Side-chain swaps in a minibinder against protein inscuteable homolog

This site asks a binder to cover nonpolar side chains while accommodating the amides, hydroxyls and charges beside them. The surface is mostly helical and belongs to protein inscuteable homolog from Megalobrama amblycephala.

Target sequence: MACEILLQLNAVHILLQACRDRQRVDTPYSKDQVVTILANLSVLEQCTADVLEEKGIEQLLVLLNEKPSSSSPSEGAACERVQQKAAVTLARLSRDPLVAQTAIQLRAVPRLIELCRSPAERNNSDSVLVACLAALRRLEAECPDSIGPADHQQLIKPRLVDSFLLCSNMEESFV

Starting binder, 64 residues: MEEFINMFNLLMPLVKLLFGPGDPKVKKVEEKFDSLVAEKGTPTKEEMKELMKENLEIIEESSN

Predicted structure:
Amino acid sequence: MACEILLQLNAVHILLQACRDRQRVDTPYSKDQVVTILANLSVLEQCTADVLEEKGIEQLLVLLNEKPSSSSPSEGAACERVQQKAAVTLARLSRDPLVAQTAIQLRAVPRLIELCRSPAERNNSDSVLVACLAALRRLEAECPDSIGPADHQQLIKPRLVDSFLLCSNMEESFV
Amino acid sequence: MEEFINMFNLLMPLVKLLFGPGDPKVKKVEEKFDSLVAEKGTPTKEEMKELMKENLEIIEESSN
């Protein structure tokens, strides 16, 4: 109900435009607030359409790359939250085949695999790892040839049952 | 009503991060909410909708 009103007030456009310009949404803290609101809105089907129209998949992939510029623990934690919420939001939206196809065309799969394999790229976060695995599983379900055999064997196949349970919880959760 | 307050509490930190808590528009929205709570305990849905719209207008201004 409140999320429906935010969508009617053009929140997706407004939030994504604010991120795109980067004049004011330029810290991990402000990015965390934007992606938190988007994650809450992503429960609604209309959010998917608005995200596609506003190049929101591109912005989610940019947010997946959020890294701290300092050794501040609060900055590191905020970057972790941004990455995790971006991956969760992408996974949730990718239940729509056009979202999944768009993400694959934008090379989301190589980036998600890199995050899974390189702890430094995900701020040493296991929660980002789990979210990235959920996103990969969803993308493969929509586009079966998107993940190569070696990556499938290592990242998808060992956790198929557990990943289903984790993906279901993440898809139902608000951050 | 809880849902409206939860969304408002996501928007207010964002506008404060973007403009600062001392920005006149940010203060006006927060003070309007605080006044409504002090006067009647719970704002109406229409009042909450207007508060959220005001927050979105502030955010939209950051892009122009």
């Amino acid at each position: 109900m409140a999320c429906e009103i935010l969508l009617q007030l053009n929140a997706v456009h407004i939030l994504l435009q604010a991120c795109r310009d980067r004049q004011r949404v330029d810290t991990p803290y402000s990015k965390d607030q934007v992606v938190t609101i988007l994650a809450n809105l992503s429960v609604l089907e209309q959010c998917t359409a608005d995200v596609l129209e506003e190049k929101g998949i591109e912005q989610l992939l940019v947010l997946l790359n959020e890294k701290p510029s300092s050794s501040s623990p609060s900055e590191g934690a905020a970057c972790e939250r941004v990455q995790q919420k971006a991956a969760v939001t992408l996974a949730r939206l990718s239940r729509d085949p056009l979202v999944a196809q768009t993400a694959i065309q934008l090379r989301a799969v190589p980036r998600l695999i890199e995050l899974c394999r390189s702890p430094a790229e995900r701020n040493n976060s296991d929660s980002v790892l789990v979210a990235c695995l959920a996103a990969l599983r969803r993308l493969e379900a929509e586009c079966p040839d998107s993940i190569g055999p070696a990556d499938h064997q290592q990242l998808i196949k060992p956790r198929l049952v557990d990943s289903f349970l984790l993906c279901s919880n993440m898809e139902e959760s608000f951050v | 009503m809880e849902e409206f307050i939860n969304m408002f509490n996501l928007l207010m930190p964002l506008v404060k991060l973007l403009f600062g808590p001392g920005d006149p528009k940010v203060k006006k929205v927060e003070e309007k909410f605080d006044s409504l709570v002090a006067e009647k305990g719970t704002p109406t849905k229409e009042e909450m909708k207007e508060l959220m719209k005001e927050n979105l207008e502030i955010i939209e201004e950051s892009s122009n």

All structures and binding effects here are computed, not measured. The binder meets the target mainly through helices 1 and 3. Each round makes one or more swaps in the baseline, the best binder so far, and is compared with it.

1. As a variant of the baseline, Ser62→Pro is predicted to bind about equally well. Ser62, at the end of helix 3, rests against target Arg24, whereas proline finds no lasting partner. That contact appears dispensable, and a helix end may forgive proline's backbone constraints. The swap is not kept.

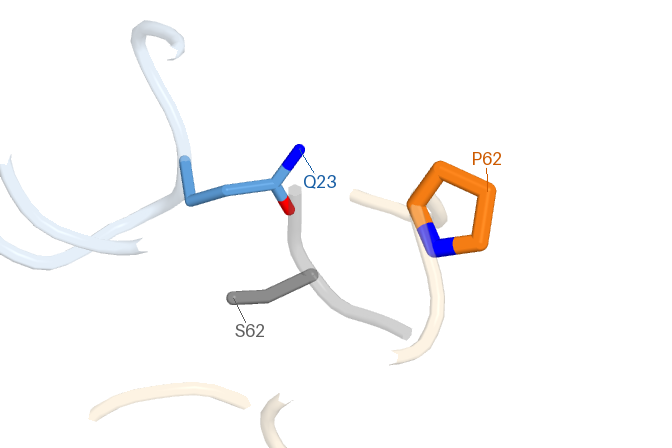
Ser62→Pro near target Gln23, with the old binder overlaid on the new pose, the old side chain gray, the new one orange and the target residue blue. These views use one predicted model apiece and draw its polar contacts as dashes; the text follows the consensus of the predictions, so the two can differ.

2. The predicted effect of Glu3→Leu/Leu14→Ser is much weaker binding. In helix 1, Glu3 hydrogen-bonds to the backbone of target Met1 and Ala2, while Leu14 lies against target Ser30, Gln33 and Val34. The variant cannot be placed reliably. A small, polar serine plausibly leaves Leu14's patch unfilled, though the swaps are not separated. The baseline stays.

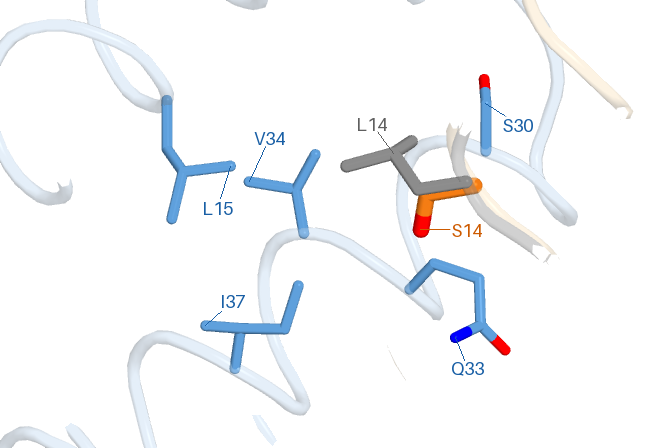
Leu14→Ser on the earlier pose, with target Ser30, Gln33 and Val34.

3. The binder receives Glu3→Lys/Leu10→Phe/Ser63→Asp, and the predicted outcome is a steep decline. Baseline Leu10 covers target Thr36 and Ile37, and Ser63, in the tail, hydrogen-bonds to the backbone of target Ala18. No trustworthy complex emerges. The bulky ring, the charge reversal at position 3 or the new carboxylate could each contribute, and all are dropped.

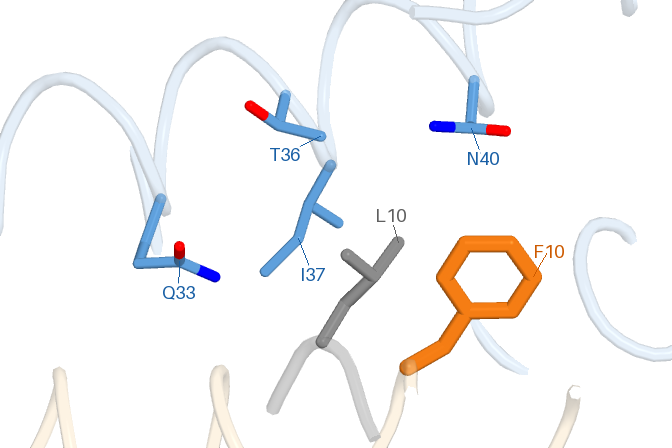
Leu10→Phe on the earlier pose, with target Gln33, Thr36, Ile37 and Asn40.

4. According to the prediction, Glu60→Ala makes the binder better at holding the target. Both side chains touch target Ile14 from helix 3. Nearby, binder Ile59 gains target Leu15, while binder Leu56 loses Ile14. A methyl group probably suits this nonpolar neighbour better than a carboxylate that needs water. Ala60 enters the baseline.

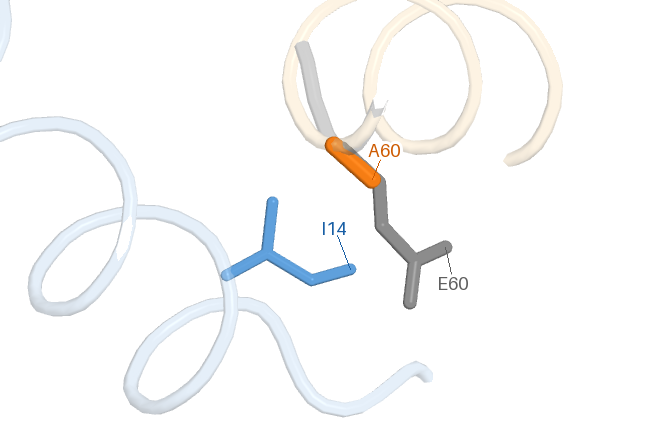
Glu60→Ala beside target Ile14.

5. For Leu10→Gln/Leu18→Val/Ser62→Thr, modelled binding worsens. Gln10 adds a hydrogen bond to target Asn40 but gives up Thr36. Val18 still touches target Arg24, yet lacks leucine's backbone hydrogen bond to it and its contact with Val25. Thr62 keeps target Arg24, while binder Met7 and Ile59 lose some packing. The new polar bond apparently cannot repay these losses, and the baseline stands.

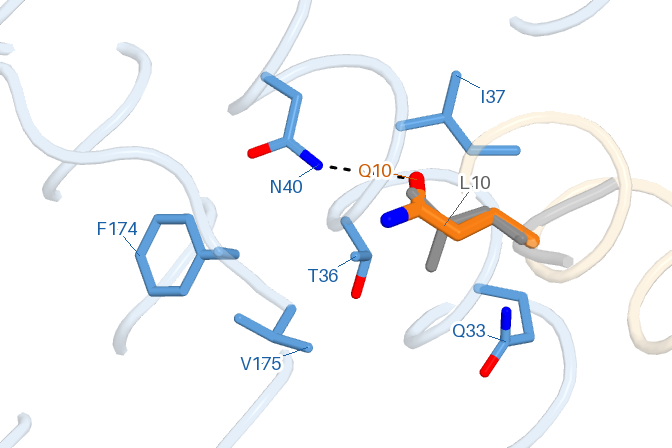
Leu10→Gln with target Gln33, Thr36, Ile37 and Asn40.

6. The Met52→Leu variant is computed to be about as effective as the baseline. Either residue reaches target Leu6 from helix 3, suggesting that similarly sized nonpolar groups are interchangeable here. Binder Met7 loses target Ala2 and Asn40, and binder Leu10 loses target Ile37, at no evident cost. The swap is set aside.

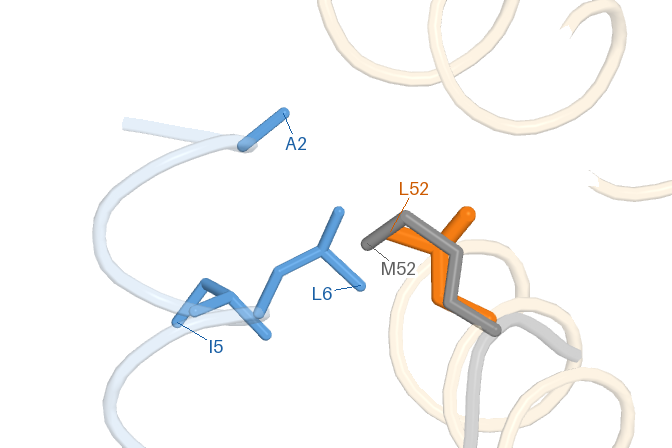
Met52→Leu with target Ala2, Ile5 and Leu6.

7. The expected effect of Phe19→Trp/Met52→Leu/Ser63→Asp is weaker binding. Trp19 loses phenylalanine's contact with target Arg24, and Asp63 loses serine's hydrogen bond to the backbone of target Ala18. Leu52 behaves as in round 6, where it is neutral alone, so suspicion falls on the other two swaps. None is kept.

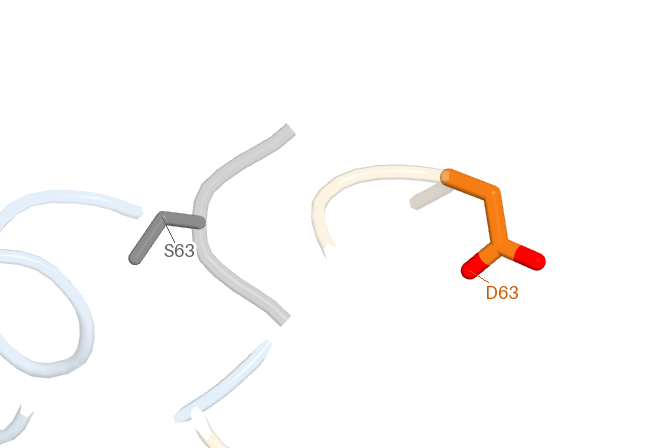
Ser63→Asp, with the old binder overlaid on the new pose.

8. The change is Leu56→Arg/Ser63→Arg, and the computed result is a large decline. Leu56, in helix 3, nestles among target Leu6, Leu9 and Ala11, whose side chains offer a charge no partner. The variant has no dependable placement. Burying arginine there seems costly, although disturbing Ser63's hydrogen bond may also matter. The baseline is unchanged.

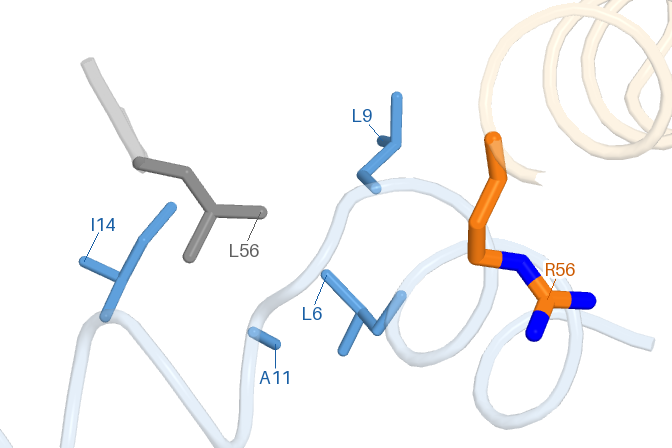
Leu56→Arg on the earlier pose, with target Leu6, Leu9, Ala11 and Ile14.

9. By prediction, Glu3→Leu/Leu11→Tyr/Pro13→Thr makes the binder far worse at holding the target. In the baseline, Glu3 meets the target's N-terminus, Leu11 grazes target Leu6 and Ile37, and Pro13 brushes target Gln33. The new binding mode is uncertain, and the old contacts do not single out a cause. All three swaps are discarded.

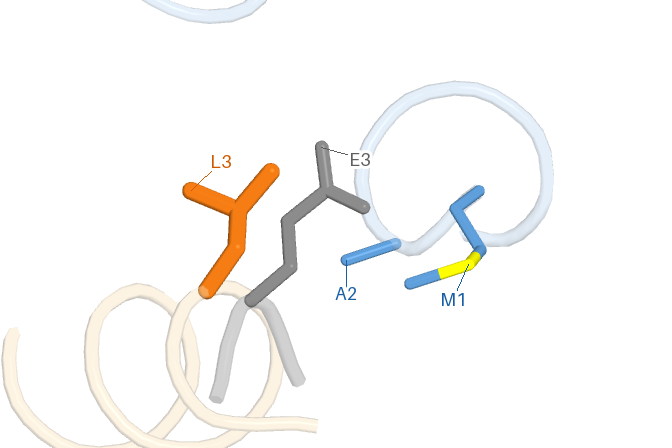
Glu3→Leu beside target Met1 and Ala2.

10. With Leu11→Tyr/Phe19→Tyr/Ile59→Phe, predicted binding worsens sharply. Baseline Phe19 leans on target Arg24, and Ile59 on target Ile14 and Leu15. Every swap adds bulk, and no convincing complex results. Tyr11 recurs from round 9, hinting that a lightly contacting position can still lack room for a ring, but it is not tested alone. The baseline stays.

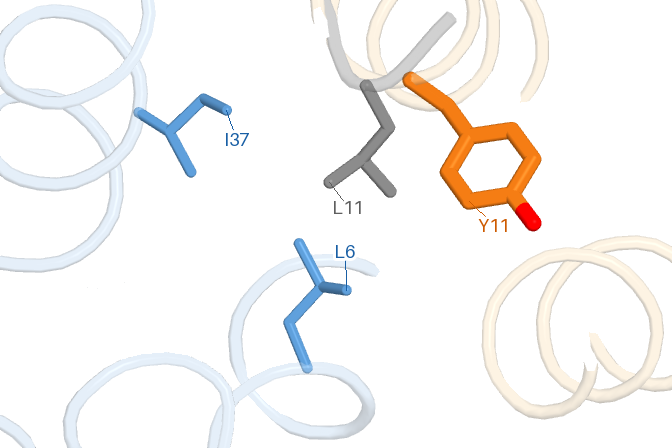
Leu11→Tyr on the earlier pose, with target Leu6 and Ile37.

11. As a variant of the baseline, Asn6→Met/Lys45→Val/Lys49→Arg is a stronger predicted binder. Positions 6 and 45 start without stable contacts; now Met6 skims target Asn40 and Val45 skims target Ile5. Arg49 preserves lysine's packing against target Ile5 and Leu9. Extra nonpolar surface at the rim may help, though such small contact changes explain little. All three carry forward.

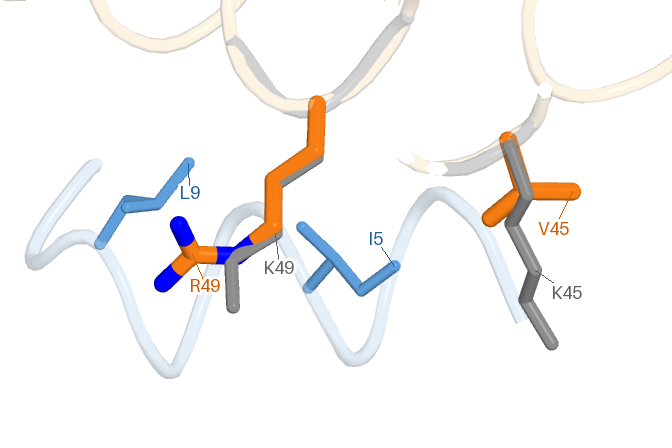
Lys45→Val/Lys49→Arg with target Ile5 and Leu9.

12. The modelled effect of Pro13→Thr/Met52→Phe is stronger binding. Thr13 settles against target Gln33, which proline only brushes, and Phe52 adds target Ala2 to methionine's Ile5 and Leu6. Binder Met6 gains target Ser173 and binder Leu56 regains target Ile14, while binder Glu3 loses its packing against target Met1. The ring may fill space better, and replacing proline may regularize helix 1. Neither earns sole credit, and both join the baseline.

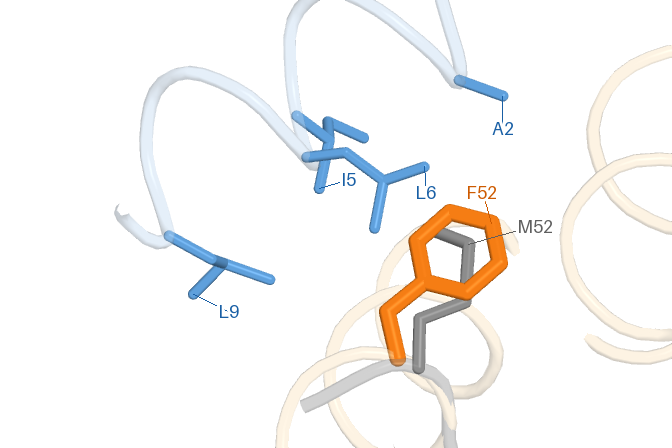
Met52→Phe with target Ala2, Ile5, Leu6 and Leu9.

13. The binder takes Phe4→Tyr/Met7→Arg/Leu56→Ala, and the predicted outcome is a severe decline. Beforehand, Phe4 covers target Met1, Ala2 and Ile5; Met7 meets target Cys3, Leu6 and Asn40; and Leu56 sits in its nonpolar patch. The variant's position is unresolved. Adding a hydroxyl and a charge while shortening the leucine probably undermines packing from both helices. The baseline stands.

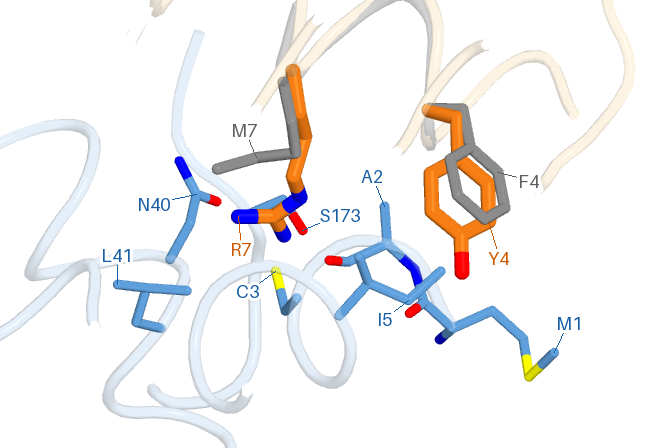
Phe4→Tyr/Met7→Arg on the earlier pose, with target Met1, Ala2, Cys3, Ile5 and Asn40.

14. According to the prediction, Leu10→Met/Leu18→Trp leaves the binder much worse at holding the target. Leu10 lies on target Thr36 and Ile37, and Leu18 on the target loop at Arg24 and Val25. No reliable arrangement emerges for the variant. Both replacements are hydrophobic, so shape presumably matters at one or both positions. Neither is retained.

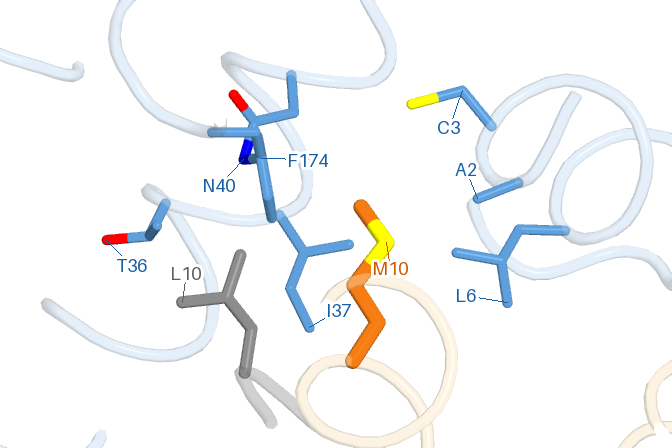
Leu10→Met with target Leu6, Thr36, Ile37 and Asn40.

15. For Glu3→Met/Met6→Ser/Asn64→Gln, computed binding holds about level. Met3 still touches target Ala2 but forfeits glutamate's hydrogen bonds to the target backbone. Ser6 loses target Ser173, and Gln64 only grazes target Gln23, where Asn64 makes a backbone hydrogen bond. These peripheral contacts seem to contribute little, unless opposing effects cancel. The baseline is kept.

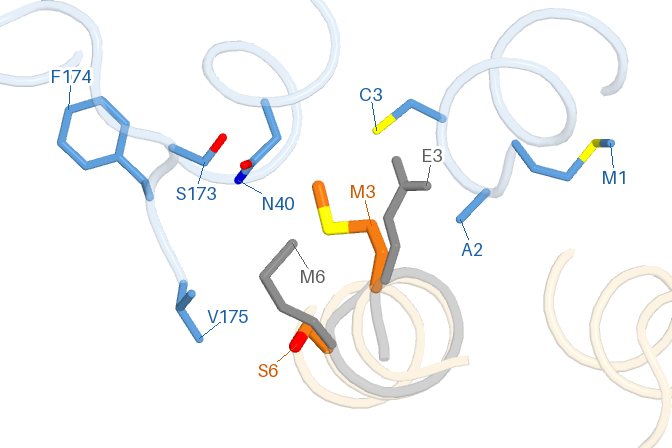
Glu3→Met/Met6→Ser with target Met1, Ala2, Cys3, Asn40 and Ser173.

16. The Ser62→Asp/Asn64→His variant is predicted to be a far weaker binder than the baseline. Ser62 touches target Arg24, and the backbone of Asn64 bonds to target Gln23; their replacements have no credible bound arrangement. Both positions tolerate other swaps, and aspartate might even attract arginine, so the contacts leave this result unexplained. Both swaps are dropped.

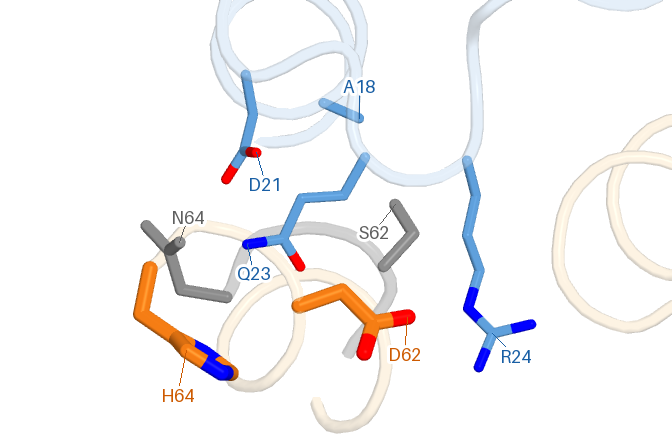
Ser62→Asp/Asn64→His on the earlier pose, with target Ala18, Asp21, Gln23 and Arg24.

17. The expected effect of Leu18→Ala/Phe52→Leu is much weaker binding. The swaps shrink the side chains facing target Arg24 and Val25 and target Ala2, Ile5 and Leu6, respectively, and the complex becomes uncertain. Since leucine matches methionine at position 52 in round 6, truncating Leu18 is the likelier main cause, though losing the ring may add to it. The baseline stays.

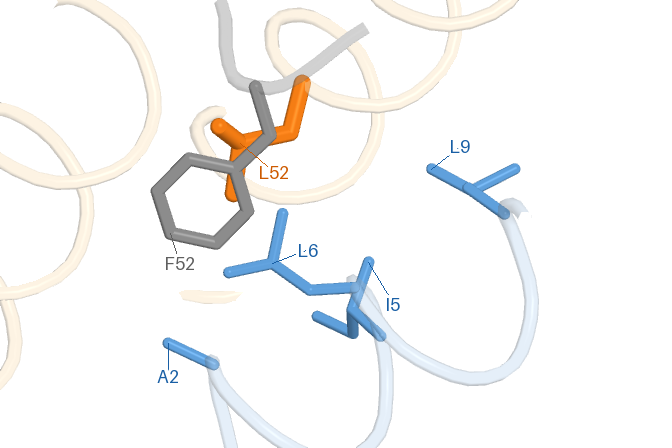
Phe52→Leu with target Ala2, Ile5, Leu6 and Leu9.

The best design overall comes from round 12: MEEFIMMFNLLMTLVKLLFGPGDPKVKKVEEKFDSLVAEKGTPTVEEMRELFKENLEIIAESSN

It carries Asn6→Met/Pro13→Thr/Lys45→Val/Lys49→Arg/Met52→Phe/Glu60→Ala and is predicted to bind far better than the start. Its confidently modelled interface includes a hydrogen bond from binder Arg49 to target Gln8.

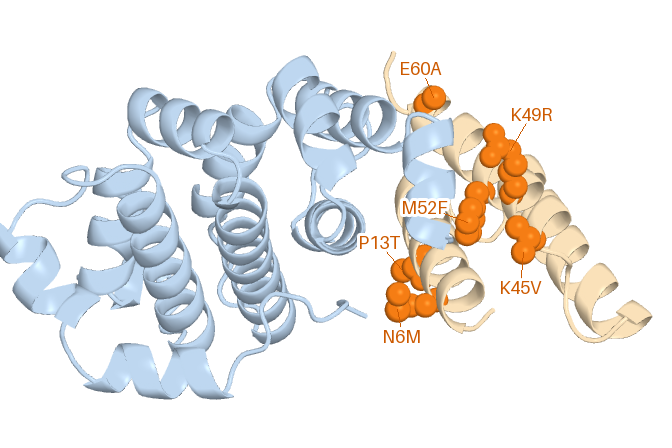
The final complex, with the target pale blue, the binder pale orange and side chains that differ from the start as orange spheres.

The predictions favor a closely fitted nonpolar face across two helices. On binder helix 1, Phe4 and Met7 cover the target's N-terminal region, leucines 10, 11 and 14 follow the target helix from Ser30 to Ile37, and Leu18 and Phe19 meet target Arg24. On helix 3, Phe52, Leu56 and Ile59 track the target's hydrophobic strip from Ala2 to Leu15. Small, uncharged Ala60 is the only gain traced to a single swap; Met6, Val45 and Arg49 are favored as a group, and Thr13 and Phe52 as a pair. Hydrogen bonds at the edges appear more negotiable than this packing. On the evidence of combined swaps, the predictions disfavor charged or polar groups at binder positions 7, 14 and 56, tyrosine at 11, reshaping the leucines at 10 and 18, and charges at 62 or 63.